Side-chain replacements in a minibinder against NrdR

The target was the transcriptional repressor NrdR from Gloeobacter violaceus: MLCPFCSYSDNRVLESRLAEEGESVRRRRECKQCRRRFTTYERIEFVPTVVIKRNGRREAFDRSKVLRGVMIACEKTDVPAELIEQLVDDLQAELQQRSSREVTSAEIGEMVLALLKPLNEVAYVRFASVYRKFKGVADFVSELQTFEANAELDSLKARLERLAAAHDQSAD

The starting design was a minibinder of 64 residues: SLKRIRRLKRIFKIALKLTSSKKEKRILRLLIATASFLIKNPDFQFYIGGETDEEFRERKRREQ

Modelled complex:
């Protein structure tokens, strides 16, 4: 940090105090060359997170867009609005703690799915079905198996795959 | 696409009629409800990052 009077690069801290309701550290400094005193404020730098989309394009992380998506996934479920807000706050806090300011949309999706899974099965499956681009019946059943693996789900999967195959052949 | 989702919904409904398992009925009703949700919410993929802002605007221009 350069002295504002003589541009010398070395100084000593005389005093430090919290300022701006704890949002900054106020420091009283003395230049080691000219001995003049000056005050500095230290604040957390918030750098916007960049989301790398599947097509390689970069978009800024948009909290409101993610919040809206989770709200839609939770419609007509028993998930309270407070938990939805907390989920998005937890996601944003995790992104801010990362060493890289870049994240893929795939990583964000997996983070949201992990947070939705303990909250509500319906919201989780709604989100996963679009996010993982489910193409057929097997994908849907496999996702439900992450909650509960059992022989009934394996049996249902096989029957649904057979019904889907029969339906496609009759359409040809 | 919506055509694929509607097809899956029909397959789930056929399976629901054919099963007597209470657990399978619950699962199939969940899957049918999920398919119905996707049909009713075509913009959902925009909010969860399935399309870029530019792709969304282009699709909305076509749909009017």
């Amino acid at each position: 940090m350069l002295c504002p009077f003589c541009s010398y690069s070395d100084n000593r801290v005389l005093e430090s105090r919290l300022a701006e309701e704890g949002e900054s550290v106020r420091r009283r400094r003395e230049c080691k060359q000219c001995r003049r005193r000056f005050t500095t404020y230290e604040r957390i730098e918030f750098v916007p997170t960049v989301v790398i989309k599947r097509n390689g394009r970069r978009e800024a992380f948009d909290r409101s867009k993610v919040l809206r998506g989770v709200m839609i996934a939770c419609e007509k479920t028993d998930v309270p609005a407070e938990l939805i807000e907390q989920l998005v706050d937890d996601l944003q806090a995790e992104l801010q703690q990362r060493s890289s300011r870049e994240v893929t949309s795939a990583e964000i999706g997996e983070m949201v799915l992990a947070l939705l899974k303990p909250l509500n099965e319906v919201a989780y499956v709604r989100f996963a079905s679009v996010y993982r681009k489910f193409k057929g019946v097997a994908d849907f059943v496999s996702e439900l198996q992450t909650f509960e693996a059992n022989a009934e789900l394996d049996s249902l999967k096989a029957r649904l795959e057979r019904l889907a195959a029969a339906h496609d052949q009759s359409a040809d | 696409s919506l055509k694929r989702i509607r097809r899956l919904k029909r397959i789930f409904k056929i399976a629901l009629k054919l099963t007597s398992s209470k657990k399978e009925k619950r699962i199939l009703r969940l899957l049918i409800a999920t398919a119905s949700f996707l049909i009713k919410n075509p913009d959902f993929q925009f909010y969860i990052g399935g399309e870029t802002d530019e792709e969304f605007r282009e699709r909305k221009r076509r749909e009017q």

The site was mostly helical. The binder's first two helices lay against a hydrophobic surface that included target F140, L144, L156 and L160, bordered by the charged E121, R126, R159 and D168. Its third helix met target K65, G69, I72, F127, V130 and Y131.

All structures were computed, and effects on binding were estimated from them rather than measured. Each trial was made on, and compared with, the best design so far, called the template.

The first trial combined the binder replacements R26Y and Q45R, and predicted affinity was essentially unchanged. In helix 2, tyrosine gave up the salt bridge from R26 to target E121. In helix 3, Q45 had only grazed target V130, and arginine placed a positive charge near target R54. Neither change appeared costly, although their separate effects were unknown. The template was kept.

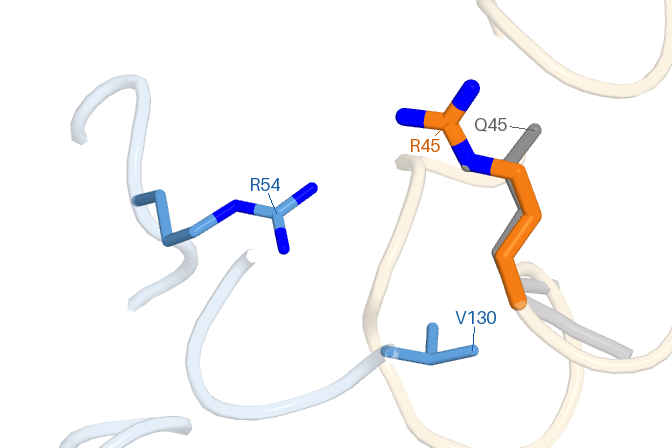
Binder Q45R beside target R54 and V130, with the old side chain in gray, the new one in orange and target residues in blue. Here and below, any dashes link polar atoms that lie close in one sampled model; a bond that most other predictions lack is treated as absent in the text.

L18I with F44S was predicted to be tolerated, without displacing the template. Isoleucine in helix 1 lost a marginal contact with target L163. In helix 3, F44 had rested against target G69, I72, A73, R126, F127 and V130, whereas serine had no lasting partner. The binder shifted: its Y47 lost its packing, while its T34 and A35 reached target F140 and its F37 reached target V130. These gains may have offset the missing ring.

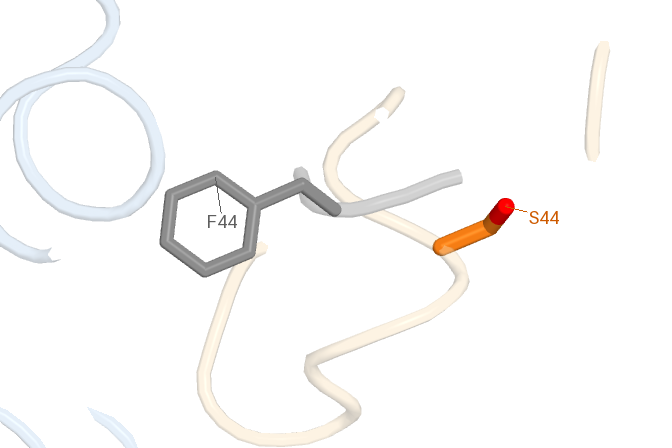
Binder F44S, with the old binder superimposed on the new pose.

N41D was predicted to weaken binding and was dropped. N41, in the loop between binder helices 2 and 3, had lain against target I72. The variant could not be placed reliably, so its contacts offered no explanation. Aspartate is close to asparagine in size, which suggests that the added charge was the difficulty.

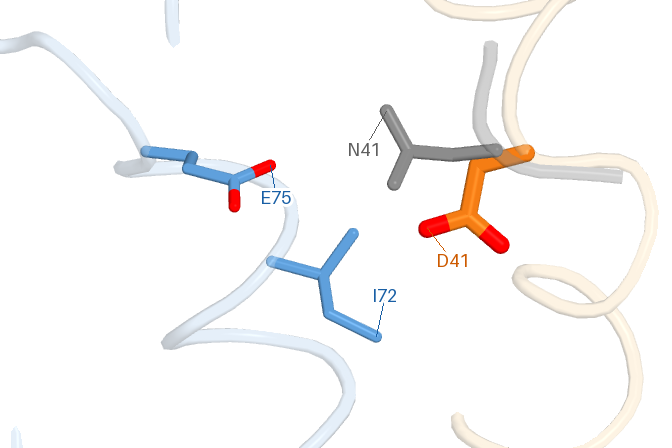
Binder N41D with target I72 and E75.

With R26E and L38F, both in helix 2, predicted affinity decreased, and the template stayed. R26 had paired with target E121, and L38 had brushed target R126, S129 and V130. The new complex was too uncertain to interpret. Glutamate might have been repelled by target E121, unlike the neutral tyrosine tried earlier, or the rigid phenylalanine might have fitted poorly.

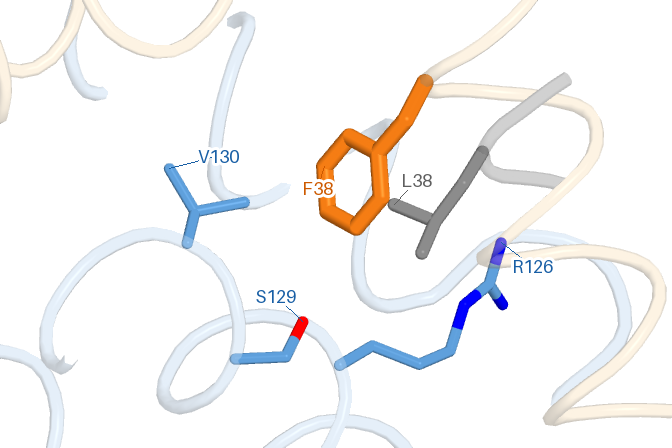
Binder L38F with target R126, S129 and V130.

R29K and I48L left predicted affinity about the same and were not adopted. Position 29 in helix 2 made no consistent contact with either side chain. In helix 3, leucine covered the same target residues as I48, namely G69, F127, V130 and Y131. This hydrophobic patch apparently accepted either isomer.

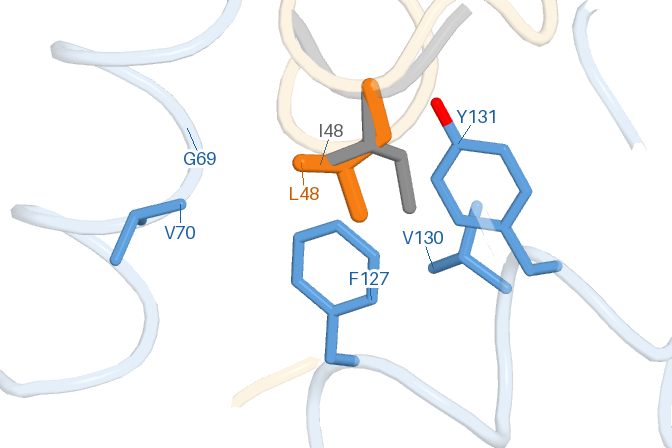
Binder I48L among target G69, V70, F127, V130 and Y131.

A33D with T52N was predicted to strengthen binding, and this variant became the template. A33 in helix 2 had no regular partner, but aspartate formed a salt bridge with target R126, and the neighbouring binder T34 gained contact with target F140. In the loop after helix 3, asparagine exchanged the packing of T52 against target K53 for glancing contacts. The new charge pair is the likelier explanation, but neither replacement was tested alone.

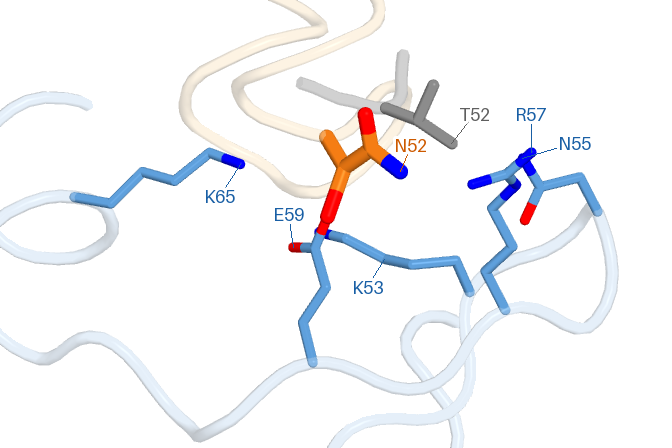
Binder T52N near target K53, N55, R57 and E59.

L28R was predicted to be severely damaging and was discarded. L28 in helix 2 had nestled against target L156 and L160. Arginine kept only the L156 contact and brought its charge close to target R159. It probably paid twice, by losing hydrophobic packing and by adding repulsion.

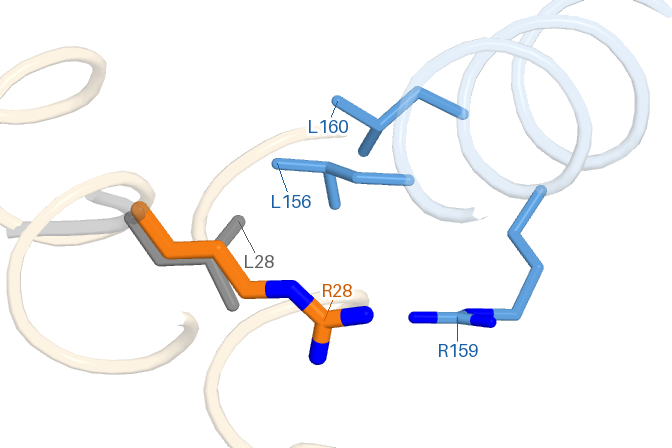
Binder L28R with target L156, R159 and L160.

F12M and A15M, in helix 1, were expected to make little difference to affinity, so the template stood. F12 had touched target F140 and L160, while methionine there met V137 instead. At binder position 15, methionine extended to target L156, R159, L160 and L163, a surface that alanine had scarcely reached. A gain at one position may have balanced a loss at the other.

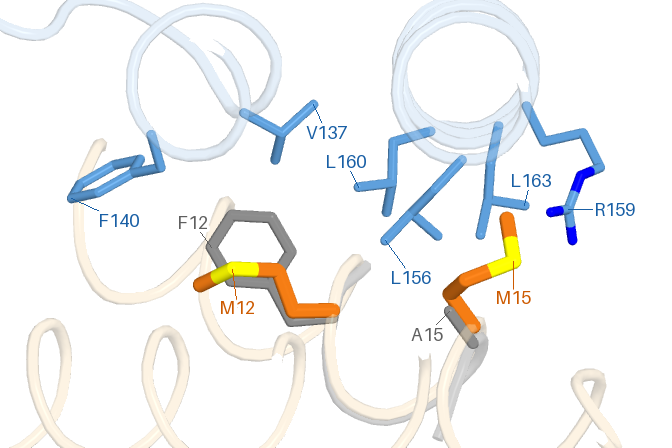
Binder F12M and A15M with target V137, F140, L156, R159, L160 and L163.

L38M increased predicted affinity and was carried forward. Leucine in helix 2 had only skimmed target S129 and V130, whereas methionine settled against S129, F134 and F140. Binder F37 also gained contact with target V130. Methionine is unbranched and flexible, and its sulfur interacts well with aromatic rings, so it plausibly reached a space that leucine or phenylalanine could not fill as well.

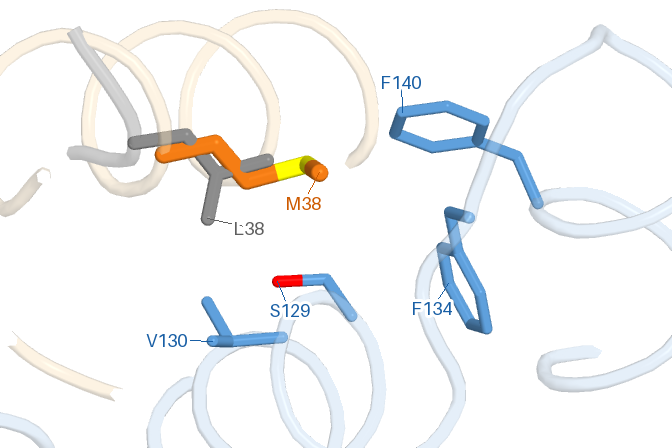
Binder L38M with target S129, V130, F134 and F140.

F44A and F46Y, in helix 3, were together predicted to be advantageous and entered the template. F44 had contacted target G69, I72, F127 and V130, of which alanine retained only V130. Tyrosine lay against target K65 just as F46 had, and binder I48 gained contact with target G69. These contacts did not readily explain the improvement. A smaller residue at 44 may have let the helix seat differently, but serine there had brought no gain in its own pairing, and the tyrosine could also have been responsible.

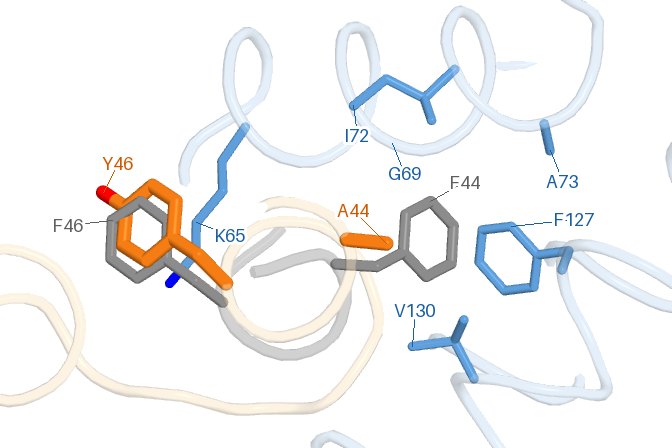
Binder F44A and F46Y with target K65, G69, I72, A73, F127 and V130.

R7V with F37H was expected to reduce affinity and was set aside. In helix 1, valine still touched target H167 but could not replace the salt bridge from R7 to target D168. In helix 2, histidine kept the contacts of F37 with target I72 and R126 but lost A73 and V130. The missing charge, the smaller and more polar ring, or both could account for the decline.

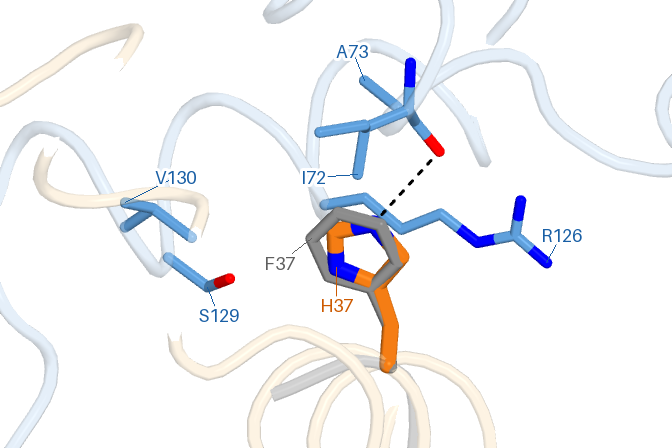
Binder F37H with target I72, A73, R126 and V130.

Y46W and I48V, in helix 3, lowered predicted affinity, leaving the template as it was. Tryptophan made only faint contact with target K65, where tyrosine had packed. Valine touched target V66 in place of the G69, F127, V130 and Y131 patch. Since leucine had preserved that patch, valine may simply have been too short, though the bulkier ring at binder position 46 may have contributed.

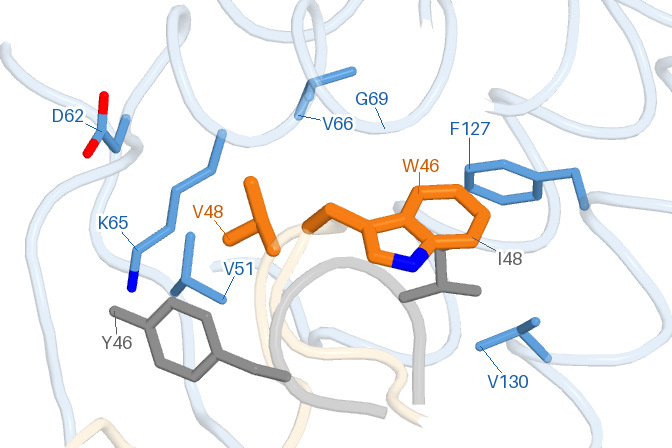
Binder Y46W and I48V with target K65, V66, G69, F127 and V130, the old binder superimposed on the new pose.

T34W was predicted to weaken binding greatly and was not retained. Threonine in helix 2 had sat against target V125 and F140. Tryptophan kept the F140 contact and made a hydrogen bond to target S129, but binder L8 and F12 both lost their hold on target F140. The large ring probably disrupted packing shared between the first two helices, at a cost that a new hydrogen bond could not repay.

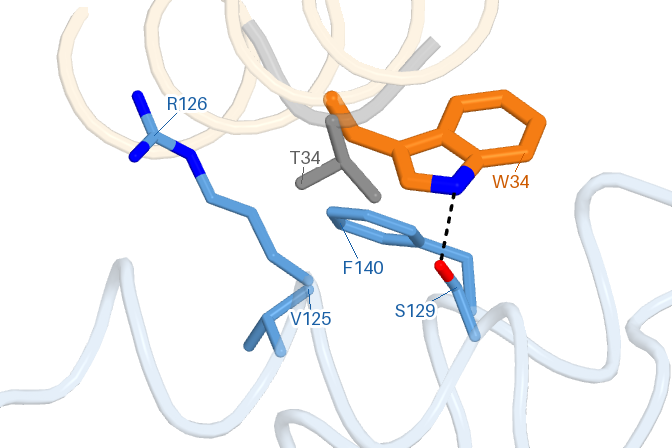
Binder T34W with target V125, R126, S129 and F140.

For R7H with F37Y, predicted affinity decreased, and the template was kept. Histidine in helix 1 touched target H167 and A171 but lacked the salt bridge to D168. Tyrosine in helix 2 preserved the contacts of F37 with target I72, A73, R126 and V130. Both trials that removed binder R7 had fared worse, suggesting that its charge mattered. Both had also put a more polar ring at position 37, however, so the causes could not be separated.

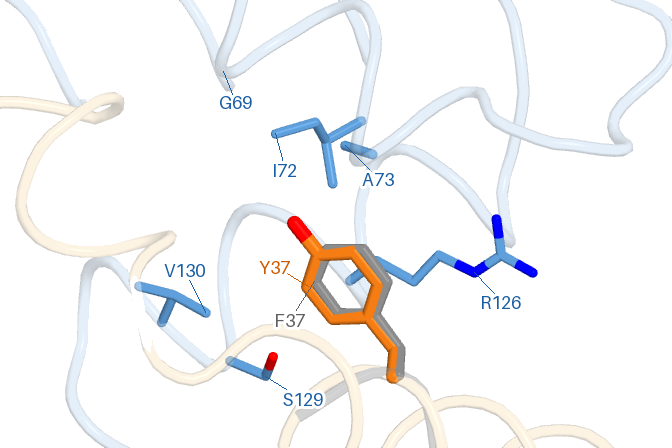
Binder F37Y with target I72, A73, R126 and V130.

K23R was predicted to be neutral and was not carried forward. Lysine in helix 2 had lain against target E152, and arginine kept that contact while adding salt bridges to target E148 and E152. Charge pairs must compete with water, which may be why these brought no clear benefit.

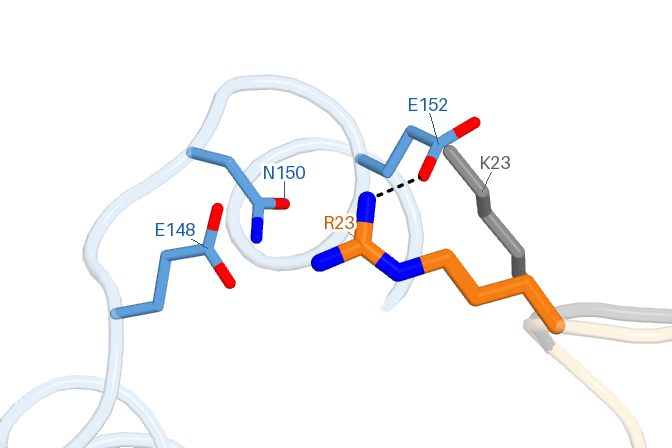
Binder K23R with target E148, N150 and E152.

I11Y had no clear effect on predicted affinity, and the template remained. Isoleucine in helix 1 had contacted target L163 and A164. Tyrosine met target A164 and H167 and formed a hydrogen bond to D168, while binder R7 lost its contact with target H167. The replacement seemed to trade interactions of similar worth.

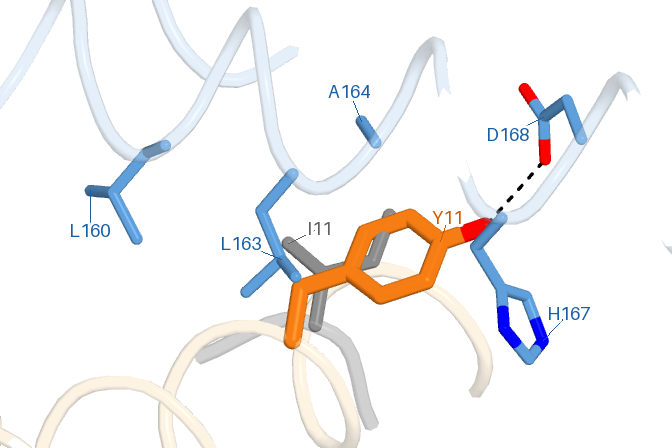
Binder I11Y with target L163, A164, H167 and D168.

The best design overall carried A33D, L38M, F44A, F46Y and T52N. Its interface was modelled with confidence, and its predicted binding was far better than that of the starting design.

Its sequence was: SLKRIRRLKRIFKIALKLTSSKKEKRILRLLIDTASFMIKNPDAQYYIGGENDEEFRERKRREQ

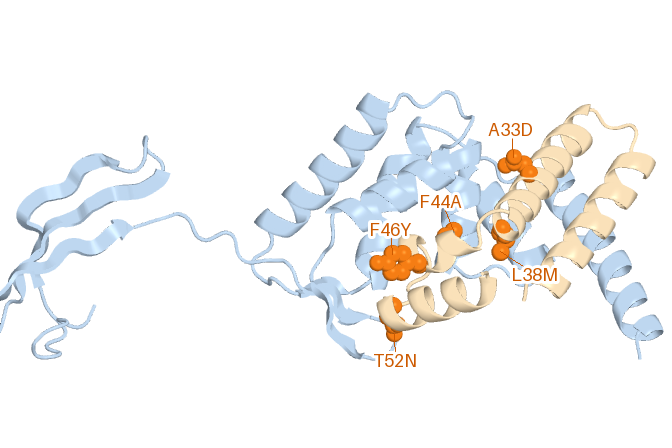
The whole final complex, with the target in pale blue, the binder in pale orange and side chains that differ from the start as orange spheres.

For this target, the predictions favored a hydrophobic core in which binder L8, I11, F12, I27, L28, L30 and L31 covered the surface from target F140 and L144 to L156, L160 and L163. Single replacements gave the clearest guidance on the binder: a nonpolar leucine at 28, a compact residue at 34, a flexible methionine at 38 and a neutral asparagine at 41. Paired replacements suggested, less firmly, phenylalanine at 37, alanine at 44 together with tyrosine at 46, and isoleucine or leucine at 48, facing the target surface around K65, G69, I72 and V130.

Around that core, the favored designs paired binder D33 with target R126 and binder R7 with target D168, whereas the salt bridges from binder positions 23 and 26 appeared dispensable. The predictions argued most strongly against arginine at binder position 28 and tryptophan at 34, and also against aspartate at 41. Glutamate at 26, phenylalanine at 38, tryptophan at 46, valine at 48, more polar rings at 37 and loss of R7 were disfavored in the combinations tried.